The site on this archaeal DUF2007 domain-containing protein is built mostly from β-strands, where nonpolar side chains lie among serines, threonines and charged residues. A binder must cover the greasy patches without leaving the polar groups beside them buried and unpaired. Here a nanobody (VHH) was mutated in rounds, each variant being made from, and compared with, the best design so far, called the baseline. All structures and changes in binding were computed from modelled interfaces, not measured.

Target sequence: MEGAIIEVCSGDTAFTIVPENPPEISIEAIVERIEKSGFSCSLSSKFCHTFDGEFEMTLYPSGRLLVRAPNIEEAKKIAALHIGEWLAS

Starting nanobody: QVQLQESGGGLVQAGSSLRLACAATGSTSGIELMGWYRQAPGKQRGMVAIISTSGGADYADSVKGRFTISRDNAKNTVYLQMNSLKPEDTATYYCHAFLVDDYGGVVRMRHYWGQGTQVTVSS

Co-folded model of the target and the binder:
């Protein structure tokens, strides 16, 4: 947003990561894999899934991932660790 | 900031109905989802019903056909109509709002919770 003032509160900041290649496996299977990797699913719905673990993540059916992190570089590391096969093609 | 205020809880007999309400005030733009969760003593908090800004709804299997979530956009209020109540519906019911504001890849992402309202269903 050019010229806009973005208000960022502590604990509110997250980053959007959109895979270039949408996942080949079902969202349900991916949710299960994320949960098995040490995350708890605190919001589970047809709209999105929120996972609580080392960092909060929200996964949409489109493959869009929101990652709560202090900056984009940390968000990318978190995404690569947990859904890296989606990001690589 | 968003504030959530629940109302409508109480003690009722099995088979009765209750209607919960949750009013959202403050900086409510960017609320993507609102809904209800419940937690009984010694149990994990679980989703009951969620409604999107467009009115689409999702429900826990245990309440489908008995509970209906609805939204009054003019009042920024969501409602949970709870019919055919059972003792296992006894819990503290929490209103939840999920806010996402996207500003060019930097998002304001926050979960808001109400204080909870007690629903007790006696046999």
């Amino acid at each position: 947003m050019e010229g806009a003032i973005i208000e960022v509160c502590s604990g509110d900041t997250a980053f959007t990561i959109v895979p270039e290649n949408p996942p080949e496996i079902s969202i349900e299977a991916i949710v299960e894999r994320i949960e098995k990797s040490g995350f708890s699913c605190s919001l589970s719905s047809k709209f999105c899934h929120t996972f609580d673990g080392e960092f909060e993540m929200t996964l949409y059916p489109s493959g869009r991932l929101l990652v709560r992190a202090p900056n984009i570089e940390e968000a990318k590391k978190i995404a690569a660790l947990h859904i890296g096969e989606w990001l690589a093609s | 900031q968003v504030q959530l205020q629940e109302s409508g809880g109480g003690l009722v007999q099995a088979g009765s109905s209750l209607r919960l309400a949750c009013a959202a005030t403050g900086s409510t733009s960017g609320i993507e989802l609102m809904g209800w969760y419940r937690q009984a003593p010694g149990k994990q908090r679980g989703m009951v019903a969620i409604i999107s800004t467009s009115g689409g709804a999702d429900y826990a299997d245990s309440v489908k056909g008995r509970f209906t979530i609805s939204r009054d956009n003019a009042k920024n209020t969501v409602y949970l109509q709870m019919n055919s109540l059972k003792p296992e519906d006894t819990a503290t019911y929490y209103c939840h709002a999920f806010l996402v504001d996207d500003y060019g890849g930097v998002v304001r992402m926050r979960h808001y919770w109400g204080q909870g309202t007690q629903v007790t269903v006696s046999s």

Residues are numbered sequentially along each chain, not by an antibody scheme, and belong to the nanobody unless assigned to the target.

In round 1, Ile50Thr/Asp58Ala in CDR2 reduced predicted binding. The mutations made a nonpolar side chain polar and removed a negative charge. Neither the starting design nor the variant could be placed reliably on the target, so no contact accounted for the loss.

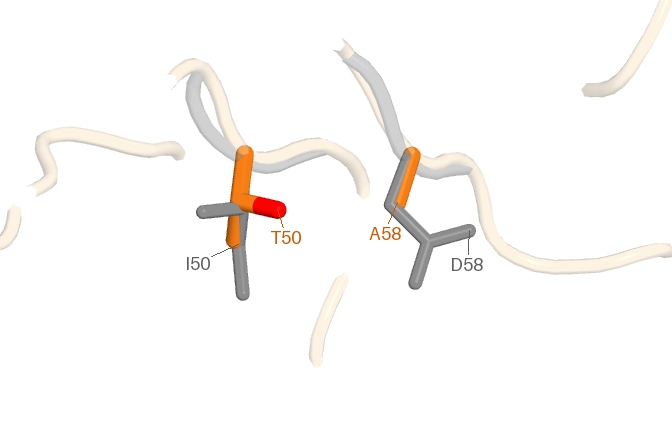
Ile50Thr/Asp58Ala, with the old binder laid onto the new pose and no target residue near enough to draw; close-ups show old side chains in gray, new ones in orange and target residues in blue. These views use one predicted model apiece and draw its polar contacts as dashes; the text follows the consensus of the predictions, so the two can differ.

Round 2 introduced Gly104Glu/Arg108Asn in CDR3 and was predicted to diminish binding. The loop became more acidic and gave up a flexible glycine, but the binding mode stayed uncertain, leaving the cause unknown.

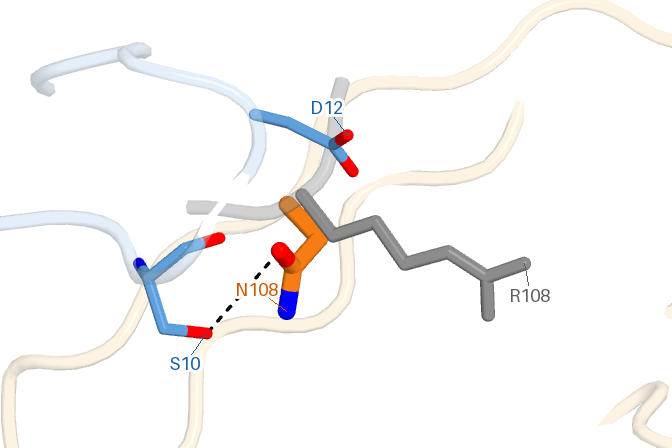
Arg108Asn with target Ser10 and Asp12.

Leu33Arg/Asp102Asn, in round 3, was expected to give a weaker binder. These CDR1 and CDR3 mutations shifted the charge in the positive direction, again without producing a dependable pose to interpret.

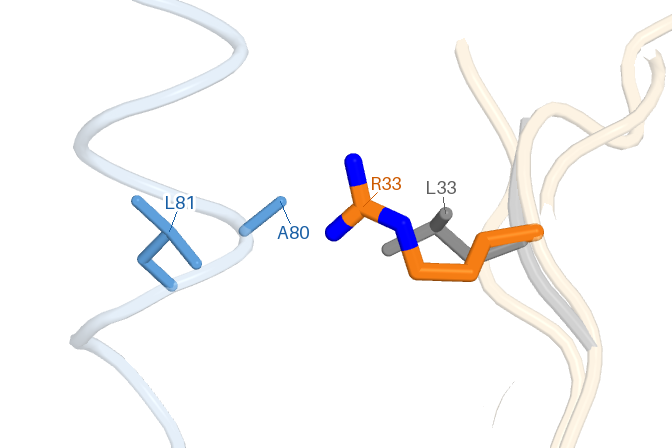
Leu33Arg with target Ala80 and Leu81, the old binder laid onto the new pose.

Round 4 combined Glu32Arg/Leu33Ile/Gly56Thr, and predicted binding was reduced. A charge reversal in CDR1 and added β-branching in CDR1 and CDR2 left the placement unresolved. The starting design remained the baseline.

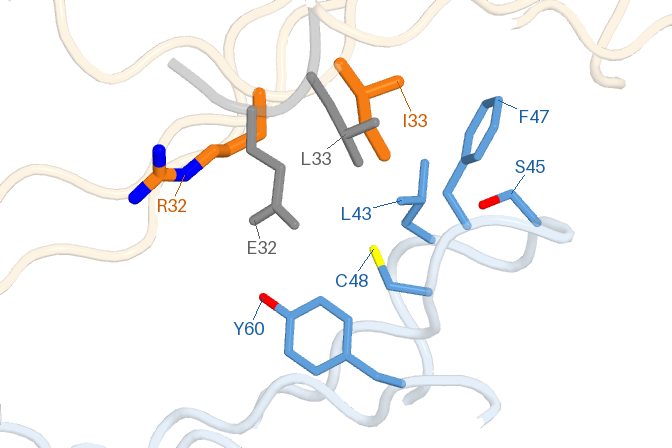
Glu32Arg and Leu33Ile with target Leu43, Ser45, Phe47, Cys48 and Tyr60.

In round 5, Asp58Glu/Val106Thr/Met109Gln was predicted to boost binding, and a well-defined pose emerged. Glu58 in CDR2 lay against target Lys46 and hydrogen-bonded to its backbone, a reach perhaps helped by the extra methylene. In CDR3, Gln109 rested on target Glu56, Met57 and Leu66 and formed hydrogen bonds with target Thr58 and the Met57 backbone. Its amide, similar in length to methionine's side chain but far more polar, plausibly suited these strand residues. Thr106 only grazed target Ser10, Thr13 and Arg68. The contributions could not be separated, and all three mutations entered the baseline.

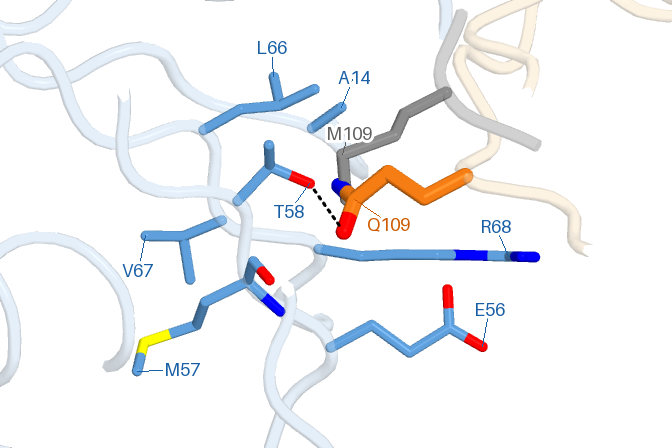
Met109Gln with target Ala14, Glu56, Met57, Thr58, Leu66, Val67 and Arg68.

Ser52Asn/Val107Ile improved predicted binding in round 6. Asn52 in CDR2 leaned on target Phe47, as serine had. Ile107 in CDR3 kept valine's contacts with target Cys9 and Ala14 but not that with Leu66. Slightly larger side chains may have fitted better, although the contacts did not show why. Both were carried forward.

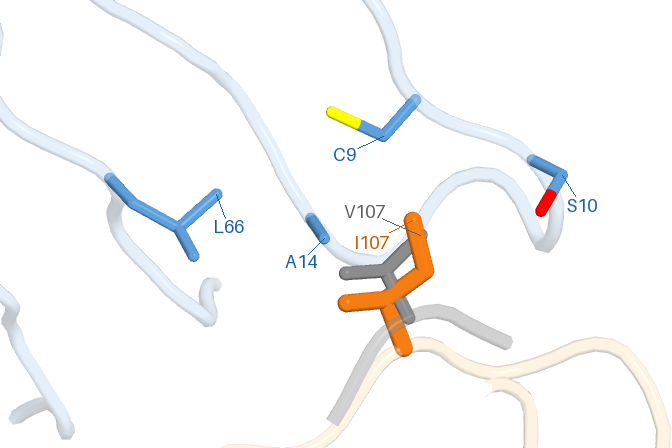
Val107Ile with target Cys9, Ser10, Ala14 and Leu66.

Round 7, Glu32Tyr/Asp102Leu/Ile107Leu, was predicted to destabilize the complex severely. In the baseline, Glu32 hydrogen-bonded to target Tyr60, Asp102 brushed target Ser10, and Ile107 covered target Cys9 and Ala14. The variant had no reliable pose. Replacing the carboxylate at 32 with a bulky ring was one possible cause.

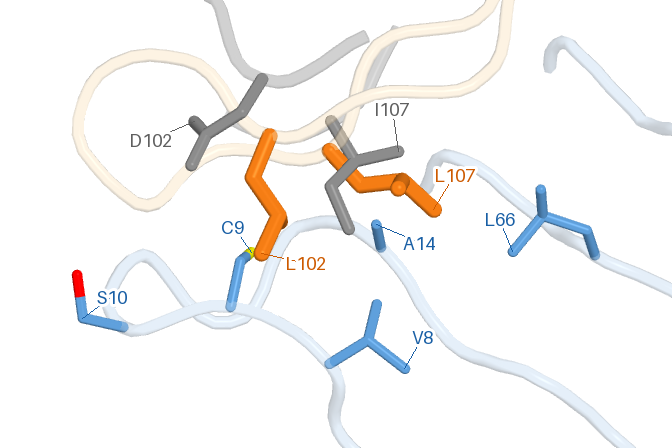
Asp102Leu and Ile107Leu with target Val8, Cys9, Ser10, Ala14 and Leu66.

With Ala57Pro/Gly105Pro in round 8, predicted binding was reduced. The backbone hydrogen bonds from position 57 to target Lys46 and from position 105 to target Gly11 both survived. The contacts therefore offered no explanation, though proline rings may have strained CDR2 or CDR3.

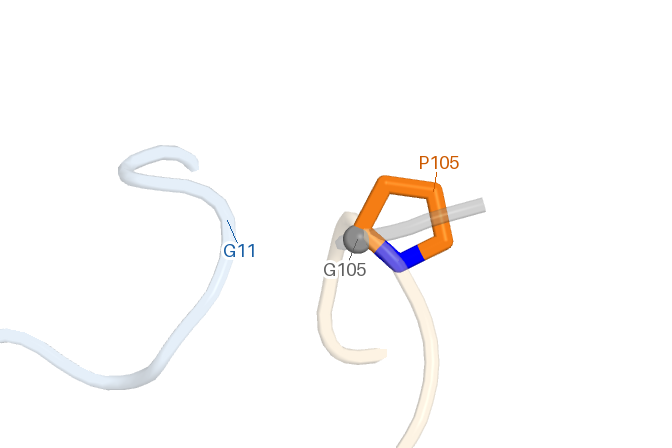
Gly105Pro with target Gly11.

Round 9 placed Ala57Ser/Gly105Thr at the same positions and was also expected to yield a weaker binder. Ser57 kept the bond to target Lys46, but Thr105 lost the backbone pairing with target Gly11 and only skimmed target Gly11, Asp12 and Thr13. Phe98 also parted from target Thr58, and Val100 from target Leu66. Together with round 8, this suggested that position 105 benefited from glycine's small size and flexibility, although position 57 changed both times.

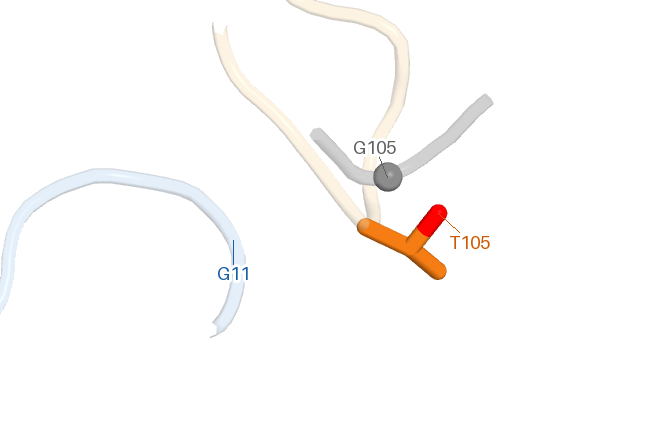
Gly105Thr with target Gly11.

In round 10, Glu58Tyr/Gln109Tyr sharply reduced predicted binding. Glu58 had lain against target Ser45 and Lys46 and bonded to the latter's backbone, while Gln109 had contacted target Glu56 and Leu66 and bonded to target Thr58. With the tyrosines, no credible pose remained. Rigid rings probably could not reproduce the hydrogen-bond geometry of these flexible side chains.

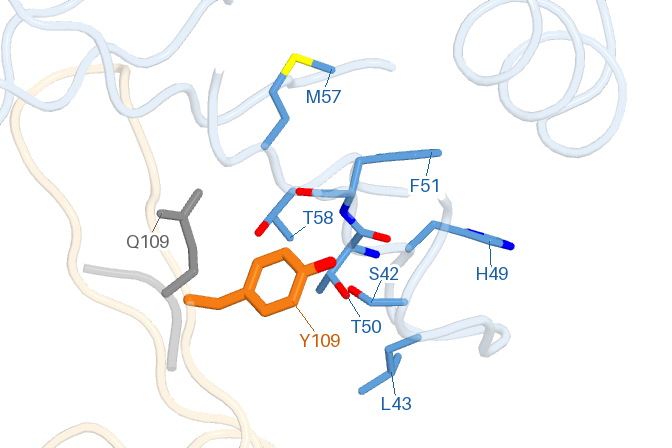
Gln109Tyr laid onto the earlier design's pose, with target Ser42, Leu43, His49, Thr50, Phe51, Met57 and Thr58.

Phe98Leu/Thr106Phe, the CDR3 pair of round 11, was expected to make a much weaker binder. Phe98 had spanned target Leu43, Cys48, Thr50 and Thr58, whereas leucine reached only Leu43 and Thr50. Phe106 retained only a faint contact with target Thr13. Elsewhere, Val100 and Gln109 left target Leu66, and Arg108 left target Arg68. New contacts, from Glu32 to target Tyr60 and from Gln109 to target Thr50 and the Phe51 backbone, evidently did not compensate. Leucine may have been too small for the patch that the ring had covered.

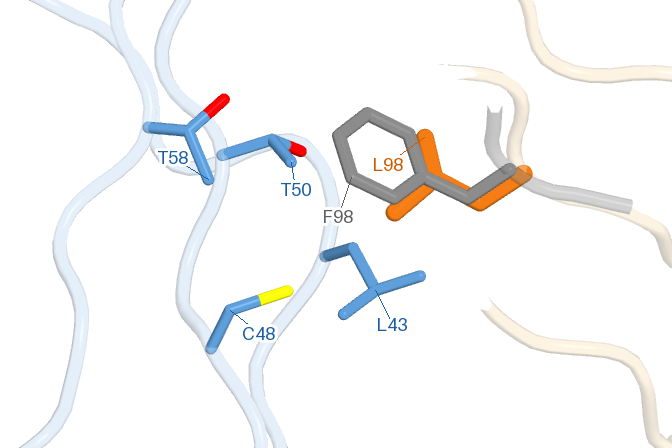
Phe98Leu with target Leu43, Cys48, Thr50 and Thr58.

Round 12 brought Phe98Asn/Gly105Asp and a large drop in predicted binding. The pose became uncertain. A small amide was presumably a poor cover for the target patch around Leu43 and Cys48, and aspartate added bulk and charge where glycine had paired with the backbone of target Gly11.

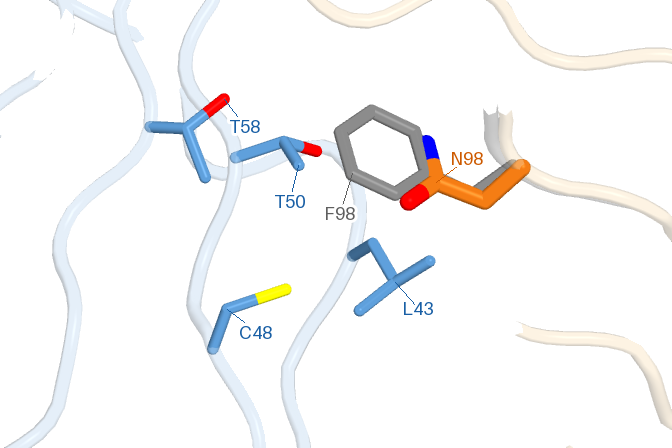
Phe98Asn laid onto the earlier design's pose, with target Leu43, Cys48, Thr50 and Thr58.

Glu58Phe/Phe98Ile was predicted to diminish binding greatly in round 13, and the variant could not be positioned with confidence. Phenylalanine at 58 lacked a side-chain group to bond with the backbone of target Lys46. Isoleucine at 98 was nonpolar but lacked the ring's broad, flat face. Either mutation could have been responsible.

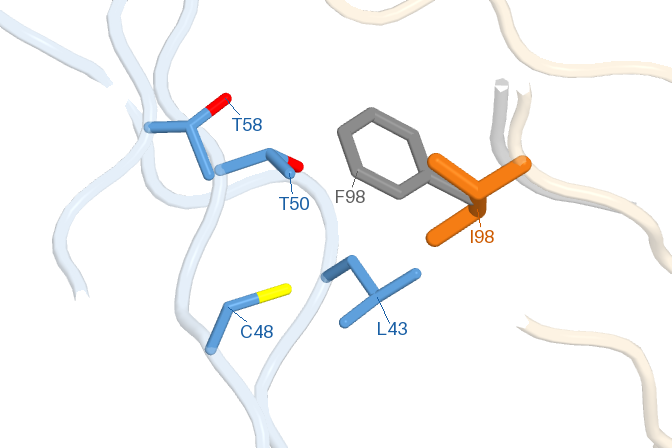
Phe98Ile laid onto the earlier design's pose, with target Leu43, Cys48, Thr50 and Thr58.

In round 14, Ile50Pro/Phe98Ser was predicted to destabilize the complex strongly, again leaving no dependable pose. Ile50 had rested on target Phe47, and proline may have distorted the start of CDR2, while serine removed most of the side chain at 98. Every replacement of Phe98 had thus accompanied a large predicted loss, which pointed to a need for the ring, although none was tested alone.

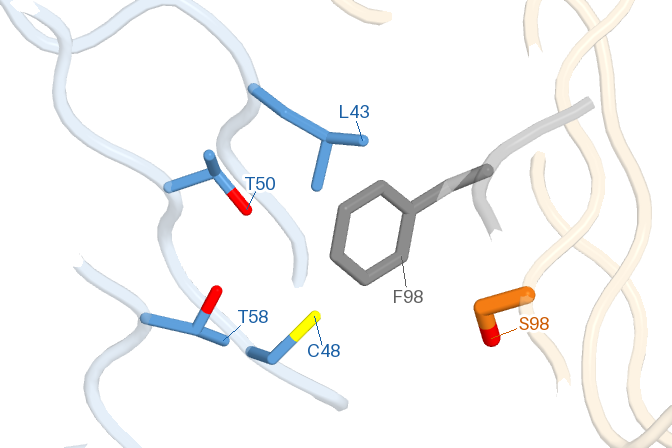
Phe98Ser with target Leu43, Cys48, Thr50 and Thr58.

Round 15, Gly56Asp/Ile107Val, left predicted binding essentially unchanged. Asp56 settled against target Phe47, which glycine had hardly reached. Val107 kept target Ala14 and exchanged target Cys9 for Ser10. Either both mutations were tolerated or their effects cancelled, and neither was retained.

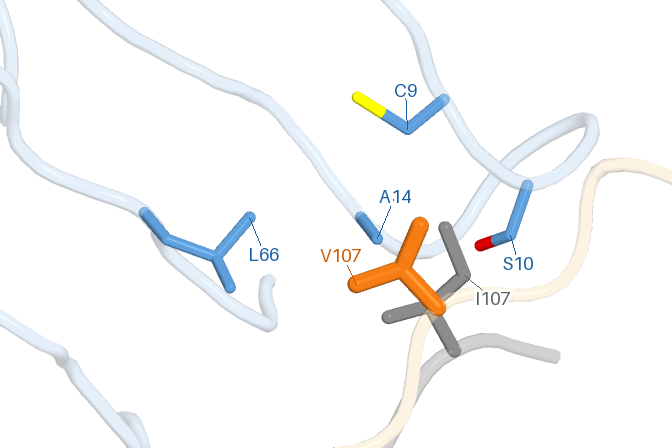
Ile107Val with target Cys9, Ser10, Ala14 and Leu66.

Leu33Tyr/His96Ile reduced predicted binding steeply in round 16. Leu33 in CDR1 had contacted target Leu43 and Phe47, and His96 in CDR3 had also lain against target Leu43. The variant lacked a reliable pose, so crowding or a poor shape match around that shared leucine could only be inferred.

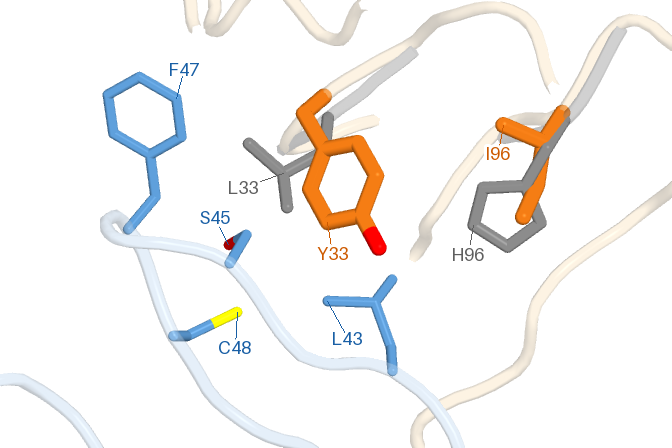
Leu33Tyr/His96Ile laid onto the earlier design's pose, with target Leu43, Ser45, Phe47 and Cys48.

Round 17 tested Asp102Leu/Ile107Leu/Arg108His, which was expected to be a weaker binder. Several contacts nevertheless looked favorable. Leu107 kept target Cys9 and Ala14, added target Leu66, and made a backbone hydrogen bond to target Arg68. His108 bonded to that same arginine, replacing a close pairing of like charges. However, Leu102 made no persistent contact and Gln109 lost target Leu66. These changes did not clearly explain the result. Since both leucines allowed a pose here, Tyr32 became a likelier contributor to the larger loss in round 7.

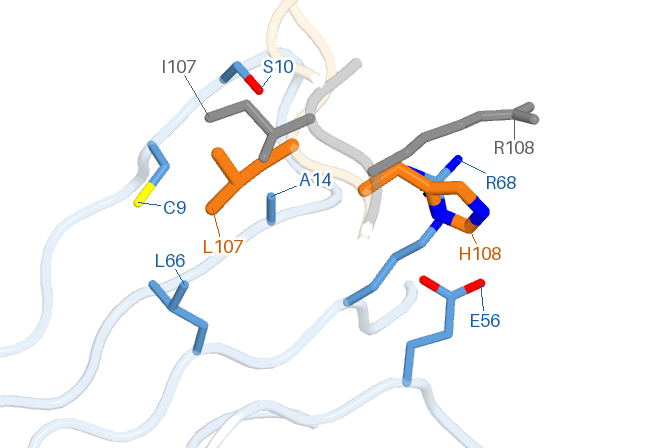
Ile107Leu and Arg108His with target Cys9, Ser10, Ala14, Glu56, Leu66 and Arg68.

In round 18, Val100Leu/Asp102Arg in CDR3 was predicted to boost binding substantially. Leu100 stayed on target Leu66, where its longer side chain may have fitted more snugly. Arg102 had no lasting contact, whereas aspartate had brushed target Ser10, but the charge reversal might have suited a target that is acidic overall. Thr106 gained a hydrogen bond to target Thr13, and the Gln109 backbone gained one to target Glu56. Glu32 lost its bond to target Tyr60, which was evidently dispensable, and Gln109 left target Leu66. Neither mutation could be credited alone, and both were kept.

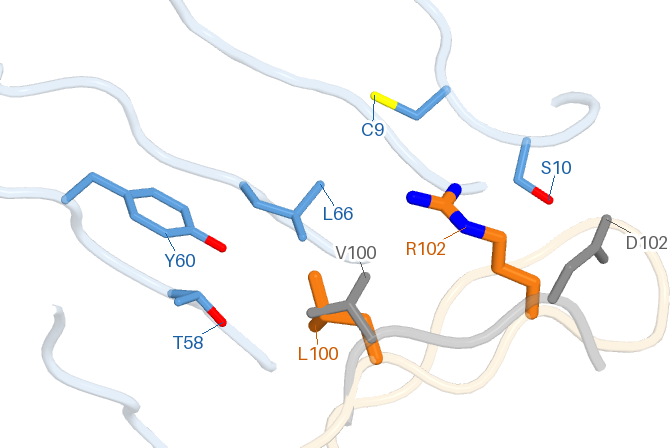
Val100Leu/Asp102Arg with target Cys9, Ser10, Thr58, Tyr60 and Leu66.

This variant was the best design overall. It carried Ser52Asn/Asp58Glu/Val100Leu/Asp102Arg/Val106Thr/Val107Ile/Met109Gln, had a confidently modelled interface, and was expected to be a far stronger binder than the starting nanobody.

Final nanobody: QVQLQESGGGLVQAGSSLRLACAATGSTSGIELMGWYRQAPGKQRGMVAIINTSGGAEYADSVKGRFTISRDNAKNTVYLQMNSLKPEDTATYYCHAFLLDRYGGTIRQRHYWGQGTQVTVSS

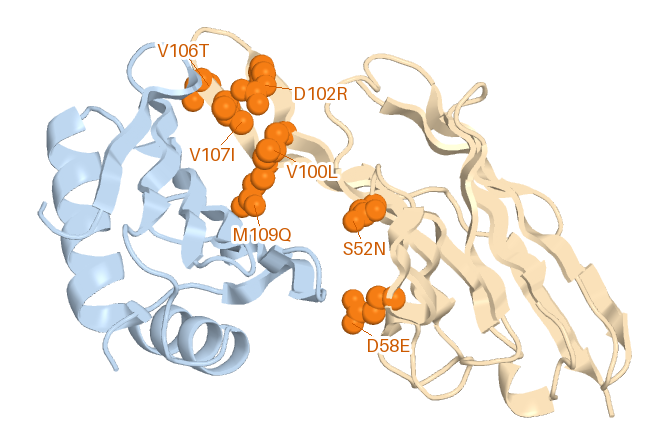
The final complex, with the target in pale blue, the nanobody in pale orange and side chains differing from the start as orange spheres.

For this target, the predictions favored nonpolar packing bordered by hydrogen bonds. The clearest preference was for phenylalanine at 98, covering target Leu43, Cys48 and Thr50, with His111 alongside on target Leu43 and Thr50. Aliphatic side chains suited position 33 against target Leu43 and Phe47, position 50 against target Phe47, and positions 100 and 107 around target Leu66 and Ala14. Asn52 also lay on target Phe47. The preferred polar residues were glutamate at 58 for the backbone of target Lys46, threonine at 106 for target Thr13 and Arg68, and glutamine at 109 for the target's Phe51 backbone and Glu56. Alanine at 57 and glycine at 105 supplied backbone bonds to target Lys46 and Ser10, respectively, and arginine at 102 belonged to the best combination despite making no steady contact.

With the caveat that mutations were always tested in groups, the predictions argued against replacing Phe98, adding a side chain at 105, putting proline at 50 or 57, and introducing aromatic rings at 32, 33, 58, 106 or 109.